# Nanobody changes against an archaeal CRAL-TRIO domain-containing protein

The target was a CRAL-TRIO domain-containing protein from Archaea, possibly a single domain of it.

Target sequence: MIPPINVLFMGSGAVPQIVWAMKVRKERRQQLVDYIEEVGSRYPEGCPLLLLYDFIFMWHLSTRWLYDMLAQLRYERVVVCPRPFHYIVVRKGV

Starting nanobody, numbered sequentially and not by an antibody scheme: EVQLVESGGGLVQAGGFLRLSCELRGSTFSDSAMAWFRQAPGKEREFVAGMTSESYVAEFVKGRFTISRDNAKSTVYLQMSSLKPEDTAIYFCARLEYRDSGGFGVTQEYWGRGTQVTVSS

Co-folded model of the target and the binder:
């Protein structure tokens, strides 16, 4: 659950940074989902994790970010992991 | 308990060839993802190539590097060809463990100590 935007405007110096960070994380999250789907279209058993390193290299993200985001996407049922190290997008957020 | 032993690095001229080896000791080889990363001085570590049931390479080495394995020796190989000065780095072997209980995915990374590759012009 994302807090309402007006709660995040409690302090001028901190609120814009928090809002910007949440926007960037949401954008990178959606970009990763789109990337998994695009790359994974070539792999019937799911997008290999190892091909997702190109994504985090492009955006200068850590391996920890990648693993945490994939775990979050699984928890939210946006992706499934039908076999170890392979991911399929099942819900695009429509 | 888990050990990754890299070998095969060295000095080579541009256009040359090297084969890196990474031997896994102290665990089952066939149930893991094995990967090569590299780190040049002053740069962040980056993915080079890796293997699960299939092999994958980073875009910047596609067509030049291949990865293979020998399950009997618990060893993964990185065959490097058409080497460029930009490939100069310490090459690290990594092992990724995956656990599906609780939905957490990758739970452990193991790293070798690396092997130096130097490509002179």

All structures and effects here came from computation, and none was measured experimentally.

## Step 1: A35G+G50S+Y98P

The starting nanobody was the first reference. Its A35 (CDR1) and G50 (CDR2) only grazed target L50, while Y98 (CDR3) hydrogen-bonded to target R74 and lay against C81, P84 and F85.

Computed binding went down sharply, with no reliable binding mode. Losing the aromatic ring was a plausible cause, though the changes were not separated.

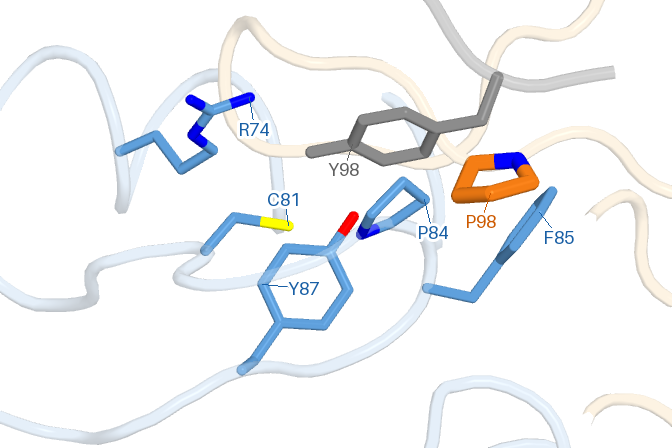
Y98P on the reference pose near target R74, C81, P84 and F85, with the old side chain gray, the new one orange and target residues blue. These views use one predicted model apiece and draw its polar contacts as dashes; the text counts only contacts that most of the models share.

## Step 2: A35D

Binder A35, at the fringe of target L50, became aspartate. Predicted affinity decreased steeply, and the nanobody could not be placed with confidence. A charge probably suited this small site beside a hydrophobic residue poorly.

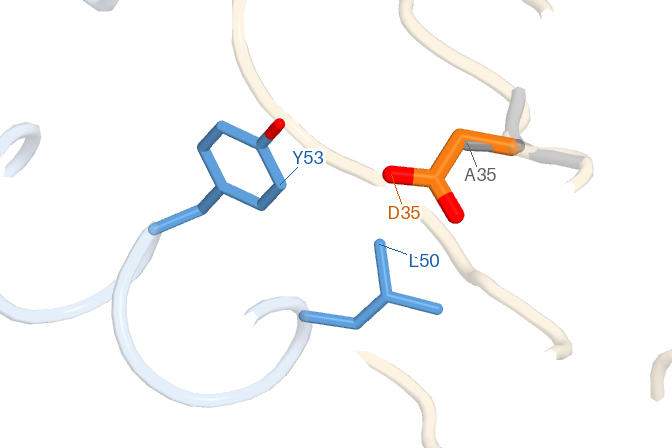
A35D on the reference pose, beside target L50 and Y53.

## Step 3: Y56F

In CDR2, Y56 rested on target Y43, P48, L50 and L51. Removing its hydroxyl was computed to be favorable, and the variant became the reference.

F56 kept P48, L50 and L51 but left Y43. Binder F37 and L96 gained contact with target L50, and L96 also with L49. The benefit may have come from this closer nonpolar packing nearby.

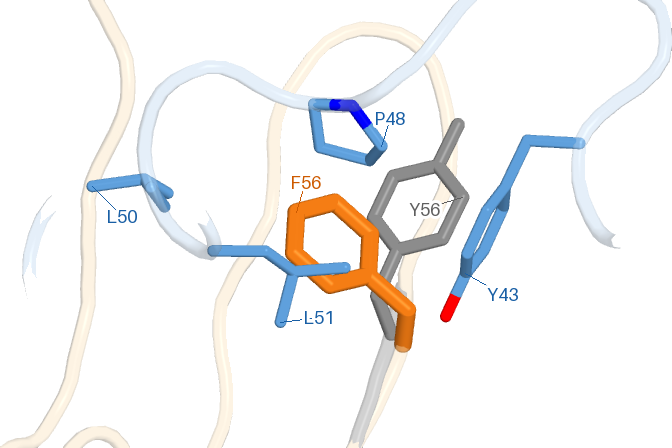
Y56F among target Y43, P48, L50 and L51, with the old binder laid onto the new pose.

## Step 4: A35F+E97I

Binder A35 now sat against target L50, and E97 in CDR3 brushed target F85. The pair came out far behind in the prediction and gave no trustworthy pose. Position 35 may have lacked room for a ring, although E97I could also have contributed.

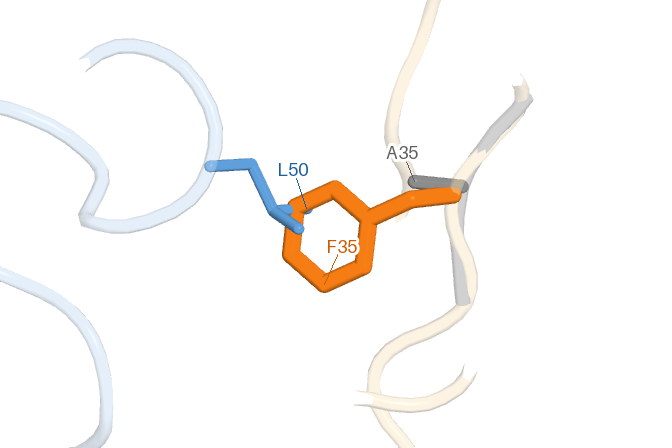
A35F on the reference pose, next to target L50.

## Step 5: D31Y+L96W+G103K

Binder D31 (CDR1) had no lasting target contact. In CDR3, L96 nestled among target L49, L50, Y53 and F85, and G103 skimmed target R74.

This variant was expected to be a much weaker binder, and its placement was uncertain. Tryptophan crowding the leucine's hydrophobic site was one possible explanation.

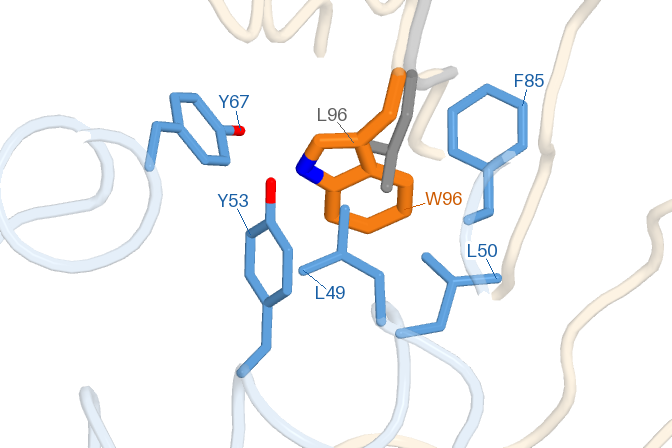
L96W on the reference pose, among target L49, L50, Y53 and F85.

## Step 6: V106Y+E109N

CDR3 residue V106 touched target L49, Y67 and F85, while E109 lay against target T63 and Y67 and hydrogen-bonded to both. Predicted affinity decreased greatly, leaving no dependable model of the complex. Extra bulk at 106 or shorter reach at 109 could have been responsible.

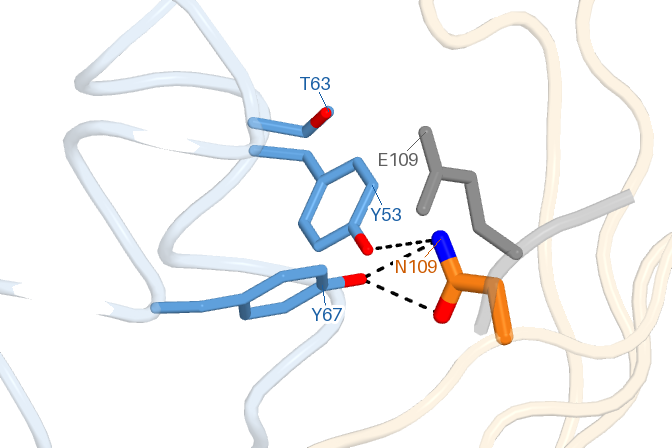
E109N with target Y53, T63 and Y67.

## Step 7: T52S+V106E

T52 in CDR2 contacted target F85 and H86, with a hydrogen bond to the latter. Binder V106 still occupied the target's L49, Y67 and F85 patch.

The combination was computed to be strongly unfavorable, and no convincing pose emerged. Charge in a hydrophobic patch seemed the likelier problem, but the lost threonine methyl might also have mattered.

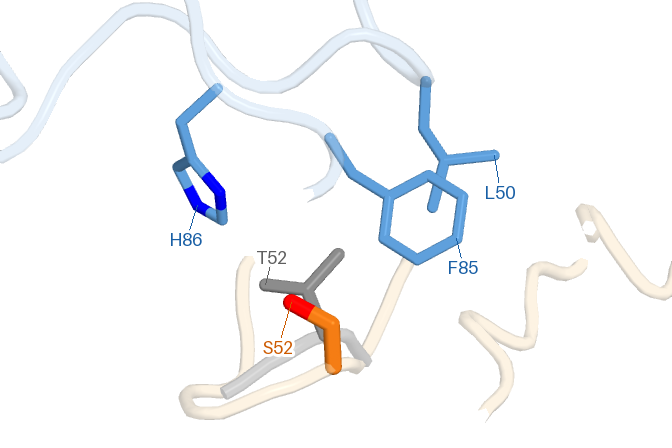
T52S on the reference pose, near target L50, F85 and H86.

## Step 8: T52M+F104T+T107I

Binder T52, against target F85 and H86, became methionine. In CDR3, F104 had only glanced off target R74, and T107 had no consistent partner. Computed binding went up, and all three changes were carried forward.

The pose shifted. M52 met target L50 and F85, T104 met Y75, and I107 settled against L49, Y67 and F85. The backbone of binder E59 gained a hydrogen bond to target D54, with their negative charges close together, while binder A35 and F37 left target L50. The new hydrophobic packing probably outweighed the losses, though no single change could be credited.

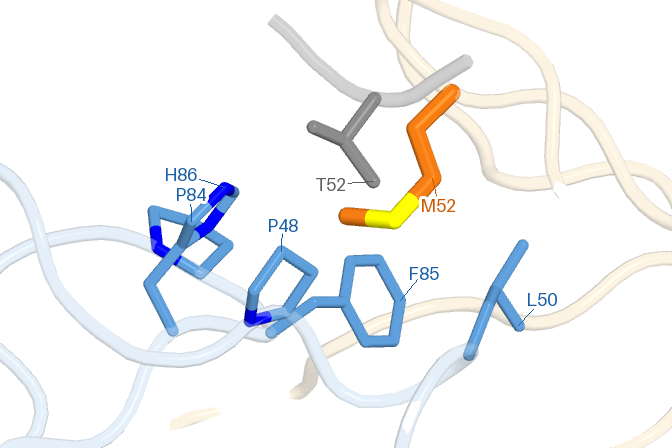
T52M with target P48, L50, P84, F85 and H86.

## Step 9: M52W+T104N

Binder M52 lay on target L50 and F85, and T104 on target Y75. Replacing both put the design far behind in the prediction.

W52 kept the methionine's partners and added H86, whereas N104 nearly lost Y75. These modest differences did not explain so large a drop.

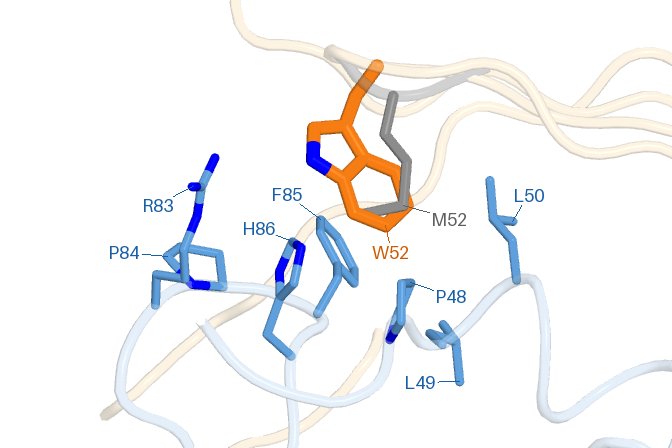
M52W near target L50, F85 and H86.

## Step 10: G103R+G105M

Both CDR3 glycines lightly touched target R74, and G105 also grazed A71. Predicted affinity was essentially unchanged, so the reference stayed.

M105 reached target L70, A71 and Y87, while R103 met Y75 but approached the positively charged R77. Binder G102 gained a backbone hydrogen bond to target R74, Y98 lost its own, and T104 left target Y75. Gains and losses apparently cancelled.

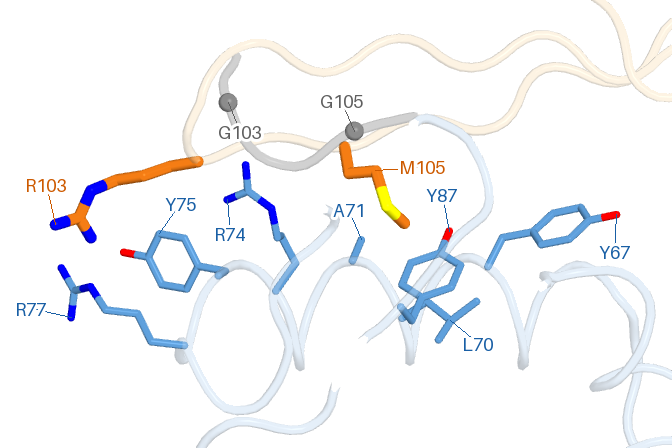
G103R+G105M near target L70, A71, Y75, R77 and Y87.

## Step 11: F56S+L96Q

Binder F56 covered target P48, L50 and L51, and L96 touched target F85. With both made polar, computed binding went down heavily and no pose was credible. Removing nonpolar surface opposite hydrophobic target residues was the likely cost.

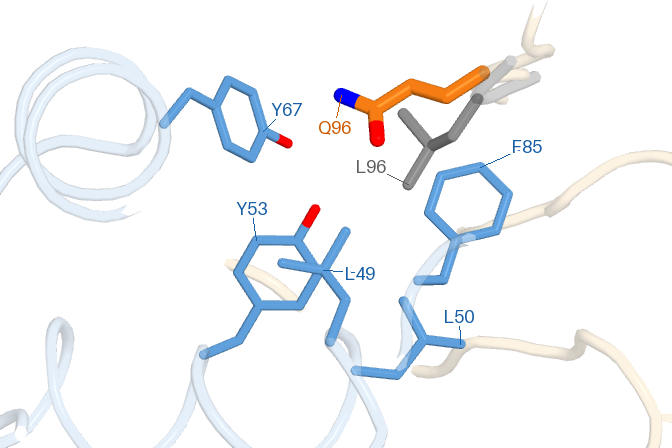
L96Q on the reference pose, near target L49, L50, Y53 and F85.

## Step 12: E59L+Y98R+I107V

E59 in CDR2 bonded through its backbone to target D54. Binder Y98 engaged target R74, C81, P84 and F85, and I107 contacted target L49, Y67 and F85.

The result was expected to be a far weaker binder, with no reliable placement. Arginine near target R74 may have added repulsion while removing aromatic packing, but its effect was not isolated.

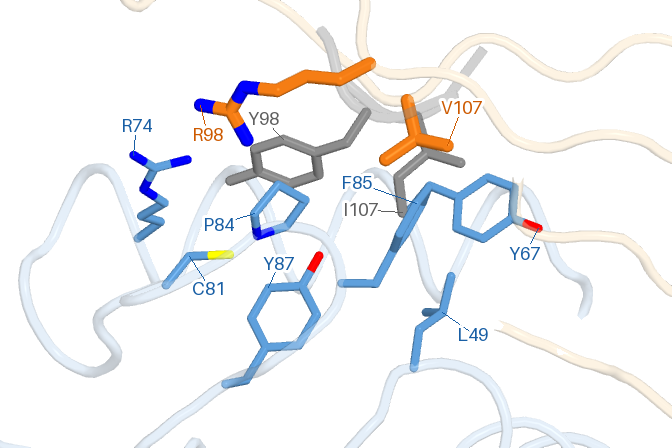
Y98R+I107V on the reference pose, near target L49, Y67, R74 and F85.

## Step 13: L96I

Binder L96, touching target F85, was exchanged for its isomer. The change was computed to be highly unfavorable.

I96 kept F85 and added target Y53, and binder E46 and E109 gained contacts too. However, binder I107 lost target F85, and E59 lost its bond to target D54. Branching nearer the backbone may have disturbed how the neighboring residues seated.

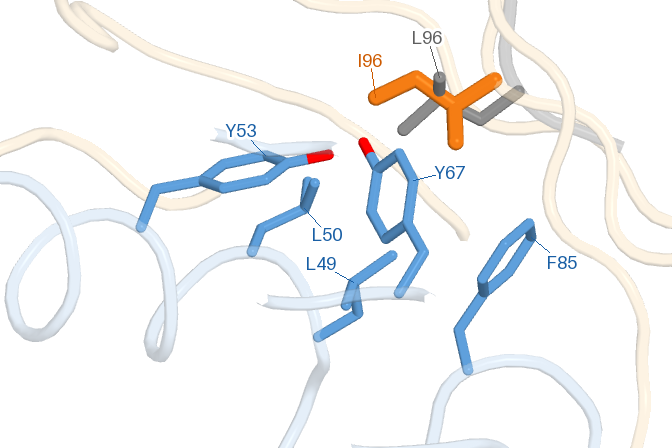
L96I among target L49, L50, Y53, Y67 and F85.

## Step 14: F56Y+R99T+I107T

Binder F56 sat on target P48, L50 and L51, and I107 on target L49, Y67 and F85. R99 in CDR3 had no stable partner. Predicted affinity decreased markedly.

In a shifted pose, both threonines lacked steady contacts. Y56 left the leucines, touching target Y43 and P48 and hydrogen-bonding to H86. Losing the isoleucine's packing may have let the interface slide.

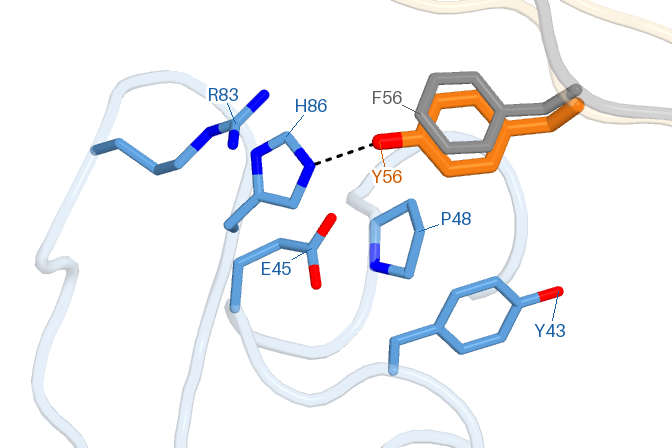
F56Y near target Y43, P48 and H86, with the old binder laid onto the new pose.

## Step 15: F56Y

Here only binder F56, on target P48, L50 and L51, was changed. The variant came out about level in the prediction, and F56 was retained.

Y56 kept the same partners, and binder M52 picked up target H86. Phenylalanine's advantage in step 3 therefore seemed to depend on context, and the drop in step 14 probably involved the other changes.

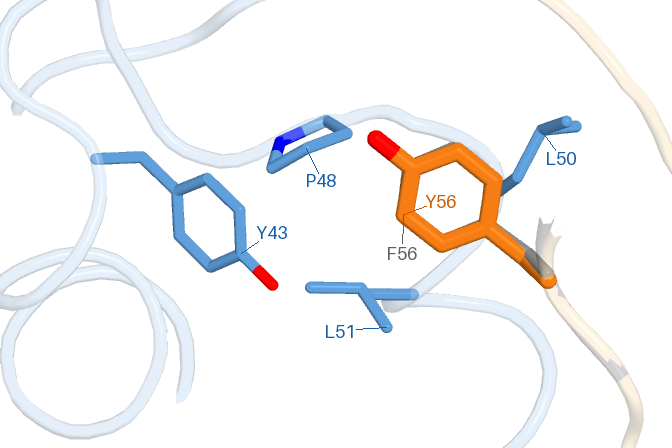
F56Y with target Y43, P48, L50 and L51.

## Step 16: L96I+Y98V

Binder L96 and Y98 shared target F85, and Y98 also engaged R74, C81 and P84. Computed binding went down by a wide margin.

I96 contacted only target Y53, V98 kept only F85, and binder E59 and T104 lost their partners. Since L96I alone had been very costly, the valine's share was unclear.

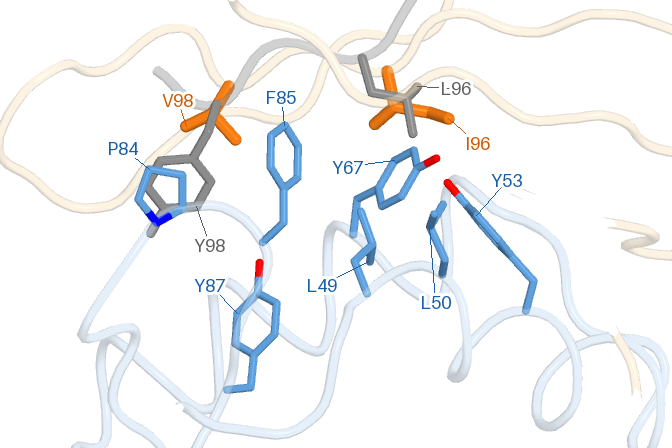
L96I+Y98V near target Y53, P84 and F85.

## Step 17: S53D+Y98W

Binder S53 in CDR2 had no persistent contact in the reference. Y98 hydrogen-bonded to target R74 and covered C81, P84 and F85. Predicted affinity increased, and both changes were kept.

D53 formed a salt bridge with target R83. W98 gave up the R74 bond but extended the ring's packing to target Y87, while binder A33 left target F85. The charge pairing, the broader ring or both could have explained the gain.

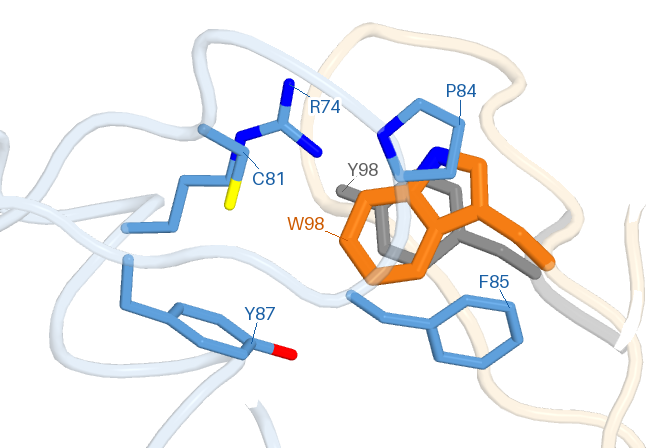
Y98W with target R74, C81, P84, F85 and Y87.

## T52M+S53D+Y56F+Y98W+F104T+T107I

The best design combined steps 3, 8 and 17. It came out far ahead of the start in the prediction, with a confidently modelled interface.

Final sequence: EVQLVESGGGLVQAGGFLRLSCELRGSTFSDSAMAWFRQAPGKEREFVAGMMDESFVAEFVKGRFTISRDNAKSTVYLQMSSLKPEDTAIYFCARLEWRDSGGTGVIQEYWGRGTQVTVSS

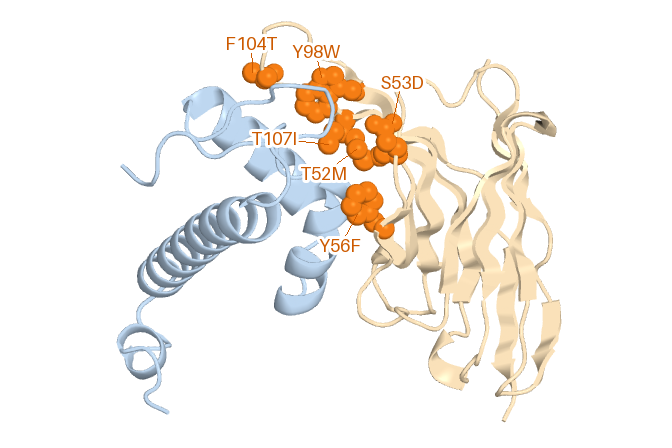
The final complex, with the target pale blue, the binder pale orange and side chains differing from the start as orange spheres.

## What this target wants from a binder

The predictions favored hydrophobic coverage around target L50 and F85, supplied by methionine at binder position 52, an aromatic ring at 56, leucine at 96, a large aromatic at 98 and isoleucine at 107. Framework F37, F47 and F60 extended that surface over target Y53 and F57.

Around this core, the favored design paired binder D53 and D100 with target R83 and R74, hydrogen-bonded E109 to target Y67, and rested T104 on target Y75.

The clearest changes to avoid were A35D and L96I, each computed to be very unfavorable alone. Combinations that removed the ring at 98, put tryptophan at 52 or 96, or placed nonaromatic polar residues at 56, 96, 106 or 107 also fared badly in the predictions, although individual blame remained uncertain.